# Designing a minibinder against a Rhodobacterales mobilization protein

Our target is a mobilization protein from Rhodobacterales.

Target sequence: MTRRPPEEQLAELERKEAQLKARIQKKRAEVKSKNRRQDTRKKIIAGAIVLEHAEHDQFFANTLEKLLKKHVTRPEDRKLFDL

Starting binder: MSELEKELERKLDEAAKLAKKRGFNPKKTLEPVYAAIYLIFLYGEDNGESKDHNLKIAIEFVDDFIEQLKEAIKARQ

Folding the sequences together gives this model.
Amino acid sequence: MTRRPPEEQLAELERKEAQLKARIQKKRAEVKSKNRRQDTRKKIIAGAIVLEHAEHDQFFANTLEKLLKKHVTRPEDRKLFDL
Amino acid sequence: MSELEKELERKLDEAAKLAKKRGFNPKKTLEPVYAAIYLIFLYGEDNGESKDHNLKIAIEFVDDFIEQLKEAIKARQ
């Protein structure tokens, strides 16, 4: 059993704590990235349903157009939808 | 449950009953409405909007849809 000065033992524990904190931060970023990918997929699926239905139902298309004209505010996005 | 959530649920129920009473399939009629509401919430959350903000937009959308559904019913008569 090695007798090390308390200062060296503390430094070793602080180094291990920093390493663990770095691993936790990396894992949190991975979870966040996964959540973003899932949210993107949900938007694509729901958007496909909405846009496909609008092609075949003029009353729904009129309702959707009102929504987009009112709530899409960025100029580049408005241009994308011909608003 | 908030008052806005209750209002949204009431209006969705109104749309379903109106569709059913007039011979429309309520599930088919509301499927894209639910998808649009889902997109409203996802888009608003992405932009940092409050839940109440998104609920108000959803309620406006359903109100507009109900009016369009009423017009479709009148044209059928």

Every structure and binding effect here is predicted by computation, and none has been measured.

## 1. Val33→Phe/Ala35→Glu/Gln68→Tyr

Our first candidate ranks lower than the starting binder, which remains the baseline. It adds an aromatic ring and a negative charge to the binder's second helix, and another ring to its third. Neither design can be placed reliably on the target, so we have no contacts to explain the drop.

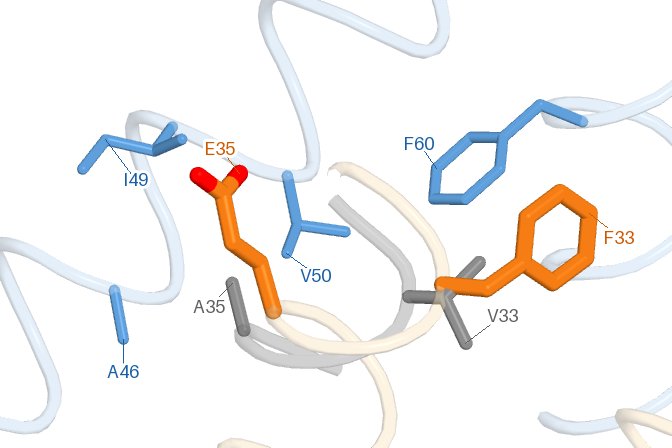
Binder mutations Ala35→Glu and Val33→Phe, with old side chains in gray, new ones in orange, and target Ala46, Ile49, Val50 and Phe60 in blue. Dashes in these pictures mark polar contacts in a single prediction; the description keeps to bonds found in a majority of the models.

## 2. Leu42→Ile/Asn47→Glu/Phe61→Leu

This combination underperforms in silico, and we set it aside. On the binder's second helix, a hydrophobic side chain changes its branching and an amide gives way to an acid, while the third helix loses a ring. With the binding geometry still uncertain, the cause stays open.

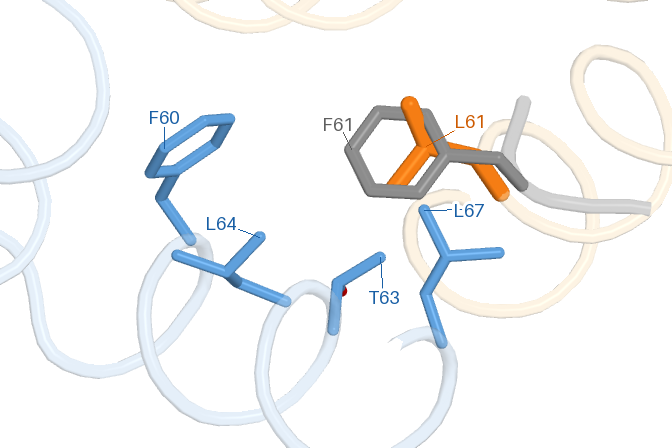
Binder Phe61→Leu with target Phe60, Thr63, Leu64 and Leu67.

## 3. Ala35→Leu/Ala72→Ser

Here the ranking hardly moves, so the baseline stands. A larger hydrophobic group on the binder's second helix and a new hydroxyl on its third still leave us without a trustworthy complex.

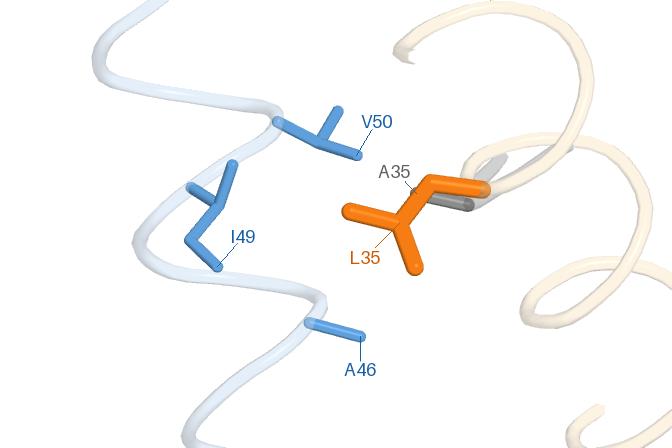
Binder Ala35→Leu beside target Ala46, Ile49 and Val50.

## 4. Ile40→Trp/Asp64→Glu/Gln68→Ile

These mutations are predicted to weaken binding and are dropped. They put a bulky indole on the binder's second helix, with a longer acid and a branched hydrophobic group on the third. Again, there is no settled interface to interpret.

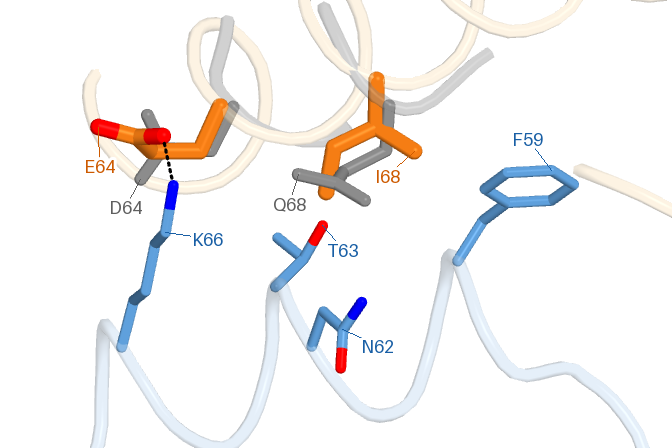
Binder Gln68→Ile and Asp64→Glu with target Phe59, Asn62, Thr63 and Lys66.

## 5. Ala35→Ser/Gln68→Ala

This pair ranks far higher and becomes the baseline. Now we have a well-defined complex to look at. Binder Ser35, on the second helix, sits against target Ala46 and Ile49, and binder Ala68, on the third, meets target Phe59.

Why might that help? Trimming a long, polar glutamine to a methyl group could let the target's ring approach the helix, while serine stays small enough for close packing. The mutations arrive together, though, so we cannot credit either alone.

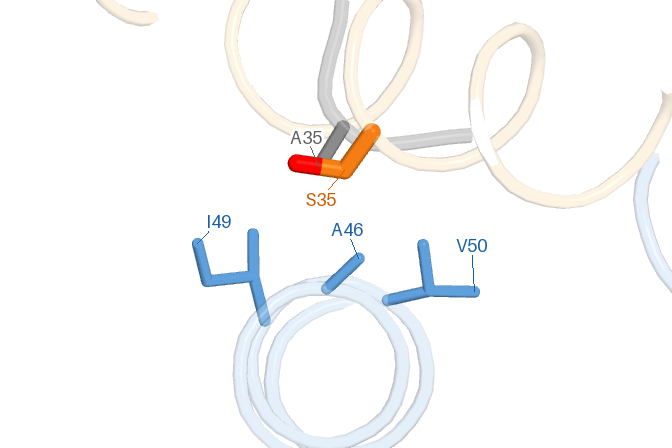
Binder Ala35→Ser alongside target Ala46, Ile49 and Val50.

## 6. Leu42→Phe/Tyr43→Pro/Glu71→Gln

The candidate scores far below the new baseline and is discarded. In the baseline, binder Leu42 lies against target Lys43, and binder Glu71 against target Phe59. Binder Tyr43 touches target Val72 and hydrogen-bonds to the target's Asp77 and the backbone of its Thr73 and Arg74.

Proline cannot replace those bonds and tends to disrupt a helix. That may be why the binder no longer docks convincingly, although the other mutations could contribute.

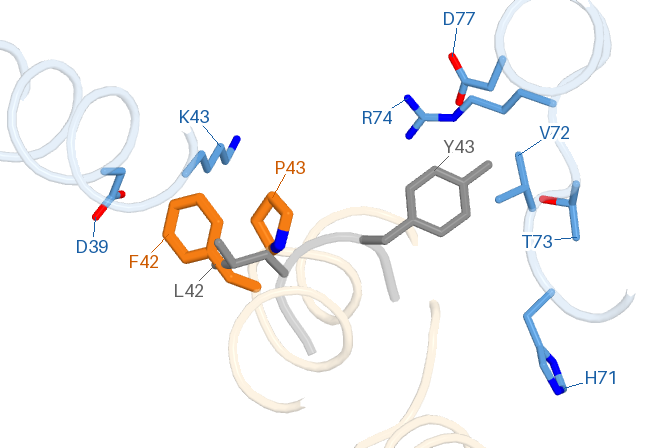
Binder Tyr43→Pro and Leu42→Phe, laid onto the baseline's pose, with target Lys43, Val72, Thr73, Arg74 and Asp77.

## 7. Leu39→Lys/Tyr43→Phe/Glu60→Ile

Predicted binding weakens sharply, so we keep the baseline. Lysine puts a charge where binder Leu39 meets the nonpolar target residues Ala46 and Val50. Phenylalanine removes the hydroxyl of binder Tyr43. Isoleucine cannot reproduce binder Glu60's salt bridge to target Lys70 or its hydrogen bond to target His71. Any of these mismatches might explain why no reliable complex emerges.

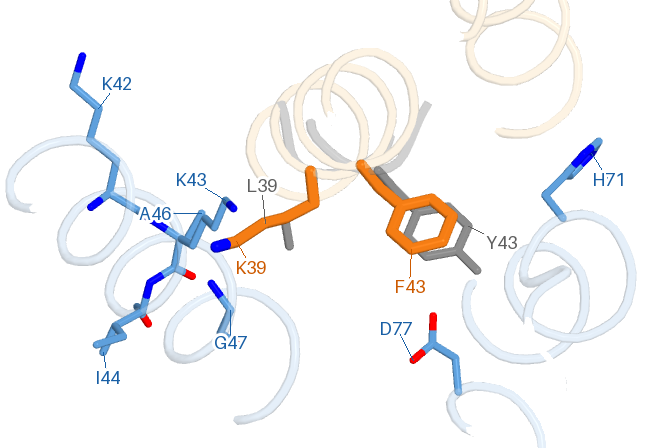
Binder Tyr43→Phe and Leu39→Lys, overlaid on the baseline's pose, with target Lys43, Ala46, His71 and Asp77.

## 8. Pro32→Tyr/Asp64→Ser

This candidate ranks far lower and goes no further. Binder Pro32, in the second helix, rests against target His53 and Phe60, whereas binder Asp64 only grazes target Thr63 and Lys66. Tyrosine may be too large to fit beside those rings, but the candidate's placement is too uncertain to show a clash.

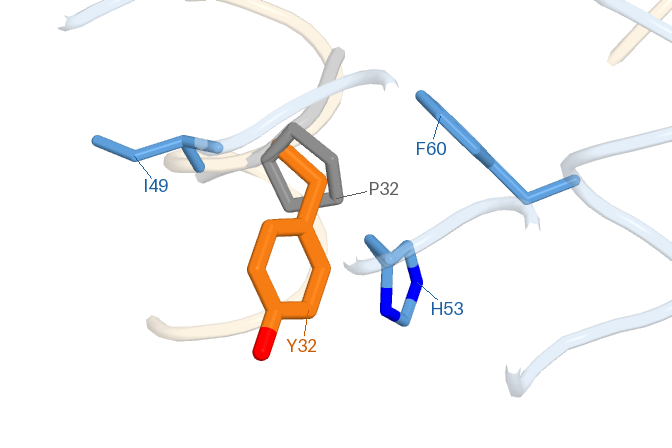
Binder Pro32→Tyr with target Ile49, His53 and Phe60.

## 9. Tyr43→Ser/Ala72→Asp

Together these are predicted to destabilize the complex severely, and we keep neither. Serine is probably too short to follow binder Tyr43 to the target's Val72, Thr73, Arg74 and Asp77. Aspartate brings a charge to where binder Ala72 touches the hydrophobic ring of target Phe59. We are reasoning from the old contacts, because the candidate has no clear binding mode.

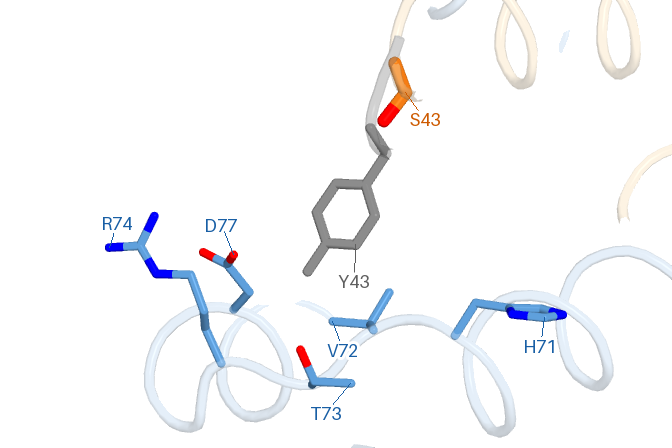
Binder Tyr43→Ser with target His71, Val72, Thr73, Arg74 and Asp77.

## 10. Tyr38→Lys/Asp46→Glu

The pair underperforms badly in silico, leaving the baseline in place. Binder Tyr38 lies across target Lys42 and Ala46, so lysine would trade a broad packing surface for possible charge repulsion. Binder Asp46 forms a salt bridge with target Arg74, and glutamate keeps the charge but alters the reach. Either could be why the modelled docking becomes unreliable.

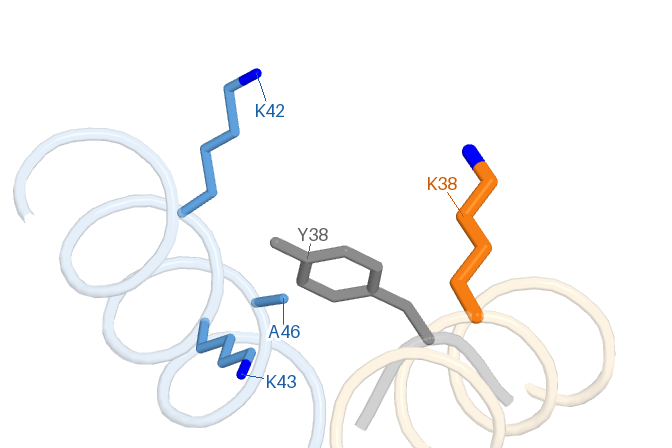
Binder Tyr38→Lys beside target Lys42, Lys43 and Ala46.

## 11. Pro32→Ala/Glu49→Trp/Ile57→Val

This set is predicted to strengthen binding greatly, and all three mutations enter the baseline. Binder Ala32 retains the contacts with target His53 and Phe60, and alanine generally suits a helix better than proline. In a binder loop, Glu49 has no lasting partner, but its replacement Trp49 leans on target His71. Binder Val57 touches that histidine too, as isoleucine does.

Notice the changes elsewhere. Binder Arg22 gains a salt bridge to target Asp57, and binder Phe24 meets target His56 and Asp57. Meanwhile, binder Tyr43 lets go of target Val72 and Thr73, and binder Asn47 loses its hydrogen bond to target Arg74. The gain could reflect aromatic packing, a more regular helix or this broader resettling.

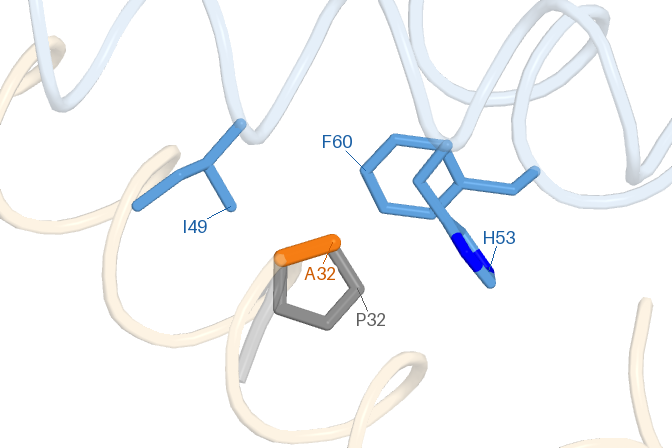
Binder Pro32→Ala with target Ile49, His53 and Phe60.

## 12. Arg22→Met/Phe24→Leu/Ala32→Val

We see a steep fall in rank and pass on this candidate. Methionine cannot form the salt bridge to target Asp57, and leucine removes the ring beside target His56. Valine branches close to the backbone, which may crowd target His53 and Phe60. Without a dependable structure, these remain possibilities.

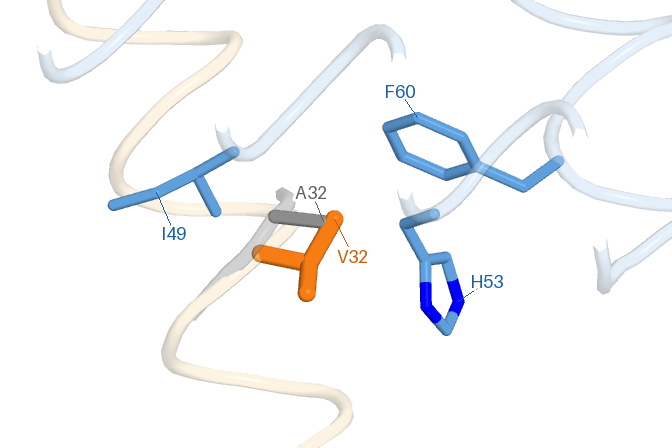
Binder Ala32→Val alongside target Ile49, His53 and Phe60.

## 13. Asn54→Ser/Phe65→Tyr

This candidate scores about level with the baseline and is not adopted. Binder position 54 has no persistent target contact in either form. Farther along the third helix, binder Tyr65 keeps phenylalanine's packing against target Phe60 and Thr63, adds target Phe59, and hydrogen-bonds to target Asp57.

However, binder Arg22 loses its salt bridge to that aspartate, and binder Thr29 loses its hydrogen bond to target His53. The gains and losses may simply cancel.

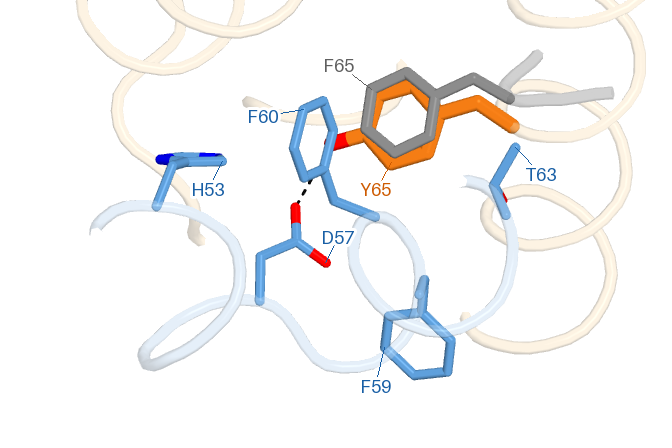
Binder Phe65→Tyr with target His53, Asp57, Phe59, Phe60 and Thr63.

## 14. Val33→Ala/Asp64→Glu

The result ranks far lower, and the baseline holds. Locally, little changes: binder position 33 still brushes target Phe60, and binder Glu64 keeps the salt bridge to target Lys66, though it loses aspartate's packing there.

Elsewhere, the binder gives up its salt bridge to target Asp57, its packing against target His56 and its hydrogen bond to target His53, while gaining contact with target Phe59. Similar shifts accompany the previous, neutral candidate, so contacts do not fully explain this drop.

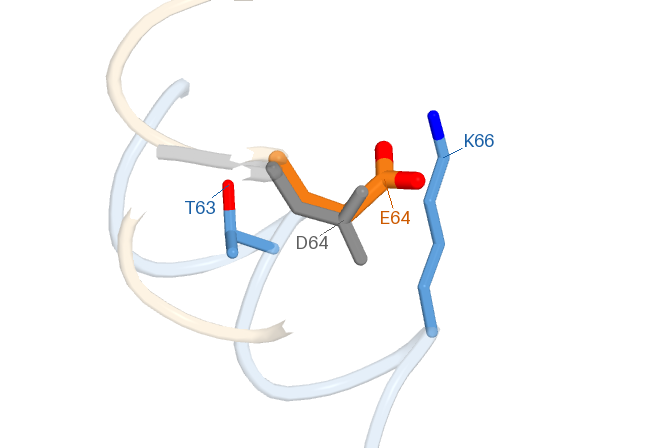
Binder Asp64→Glu beside target Thr63 and Lys66.

## 15. Phe24→Glu/Ile40→Val

Predicted binding is essentially unchanged, and we stay with the baseline. Glutamate in the binder's loop abandons phenylalanine's contacts with target His56 and Asp57, while binder Val40 still reaches target Leu67. Binder Val33 now packs against target Phe60, and binder Phe65 against target Phe59. Either the loop's ring is dispensable or other changes compensate.

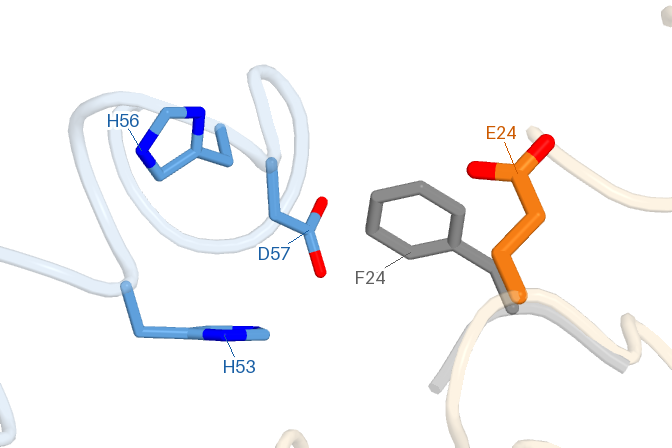
Binder Phe24→Glu with target His53, His56 and Asp57.

## 16. Ala36→Trp/Asp64→Met/Glu71→Asp

These mutations are predicted to destabilize the complex markedly, so none is retained. Binder Ala36 only skims target Val50, but light contact need not mean room for tryptophan. Methionine forfeits the salt bridge to target Lys66, and binder Glu71 has only slight contact with target Phe59 to lose. Crowding and lost charge pairing are plausible causes, though the candidate yields no credible arrangement to inspect.

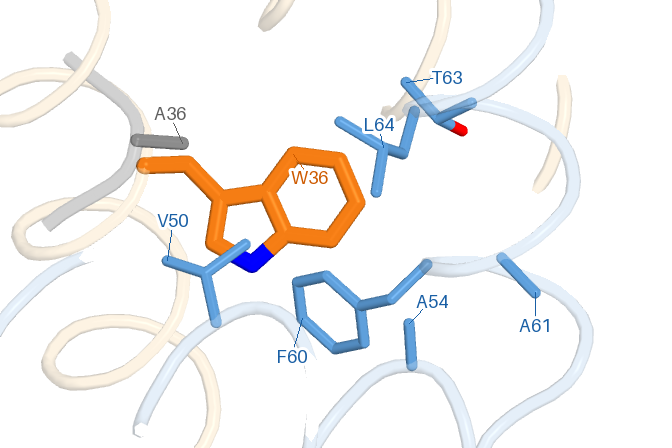
Binder Ala36→Trp with target Val50, Ala54, Phe60 and Leu64.

## 17. Ser35→Asp/Glu60→Asn/Ala68→Gln

This candidate scores far below the baseline and is rejected. Aspartate would bring a charge against target Ala46 and Ile49, asparagine cannot form a salt bridge with target Lys70, and glutamine restores the original bulk beside target Phe59. Each could contribute to the binder losing its defined position.

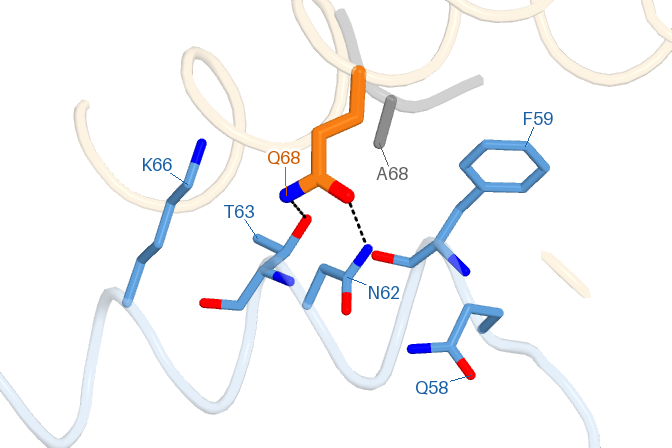
Binder Ala68→Gln with target Phe59, Asn62, Thr63 and Lys66.

## 18. Lys28→Trp/Ala68→Thr

In silico, this pair underperforms by a wide margin, and we leave it behind. Binder Lys28 lightly touches target Glu52 and His53, and tryptophan merely grazes the histidine. Binder Thr68 still meets target Phe59, but the binder loses hydrogen bonds to target His53 and His71, along with packing against target His56. Perhaps the branched threonine nudges the helices out of register, though tryptophan could share the blame.

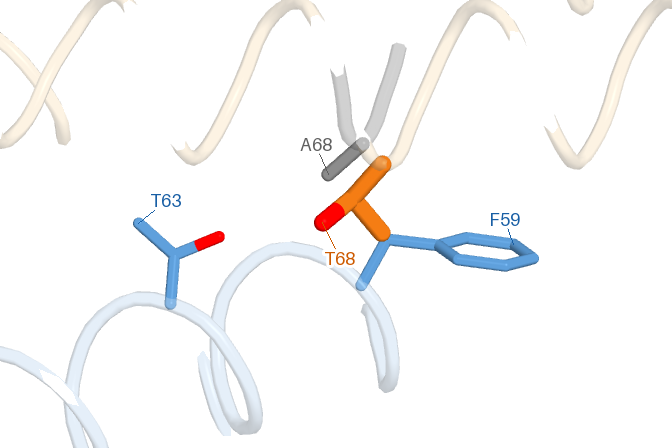
Binder Ala68→Thr beside target Phe59 and Thr63.

## 19. Arg22→Leu/Glu31→Pro/Glu71→Lys

The combination is predicted to weaken binding and is not kept. On the binder's first helix, Leu22 exchanges the salt bridge to target Asp57 for a glancing contact with target Phe59. Binder Pro31 engages target Ile49 less than glutamate does, and binder Lys71 loses a faint contact with target Phe59. The hydrogen bond from binder Thr29 to target His53 also disappears. Looser contacts and proline's strain on the helix may both matter.

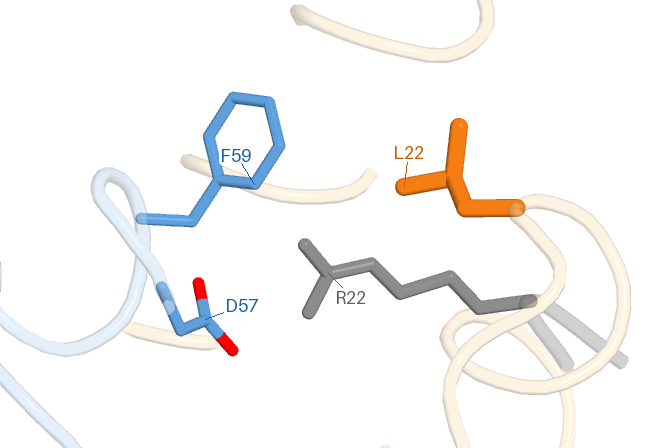
Binder Arg22→Leu with target Asp57 and Phe59.

## What this target wants from a binder

Our best design is candidate 11, which ranks far higher than the start and has a confidently predicted interface. It carries Pro32→Ala/Ala35→Ser/Glu49→Trp/Ile57→Val/Gln68→Ala.

Final binder: MSELEKELERKLDEAAKLAKKRGFNPKKTLEAVYSAIYLIFLYGEDNGWSKDHNLKVAIEFVDDFIEALKEAIKARQ

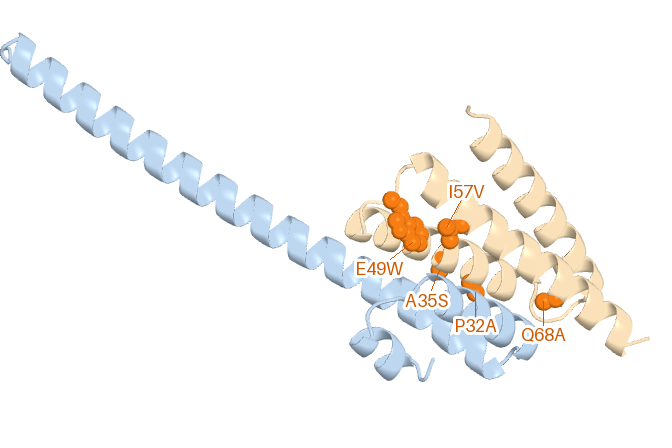
The whole final complex, with the target in pale blue, the binder in pale orange and side chains that differ from the start as orange spheres.

So what should we take away? Every candidate combines mutations, so each positional preference is an inference. The predictions favor small side chains where the binder's second and third helices approach the target: binder Ala32 against target His53 and Phe60, binder Ser35 against target Ala46 and Ile49, and binder Ala68 and Ala72 against target Phe59.

Around these, they favor hydrophobic and aromatic surfaces. Binder Tyr38 and Leu39 cover target Ala46, while binder Ile40, Phe61 and Phe65 share the target's Phe60, Thr63 and Leu67. Binder Trp49 and Val57 meet target His71, whose backbone hydrogen-bonds with binder Tyr43. Complementary charges complete the modelled interface, with binder Asp46, Glu60 and Asp64 pairing with target Lys43, Lys70 and Lys66, respectively. The contacts of binder Arg22 and Phe24 appear more negotiable.

Finally, the predictions argue against bulk at binder positions 32, 36 and 68, against charges at 35, 39 and 72, and against giving up the binder's tyrosines at 38 and 43 or the acids that face the target's lysines.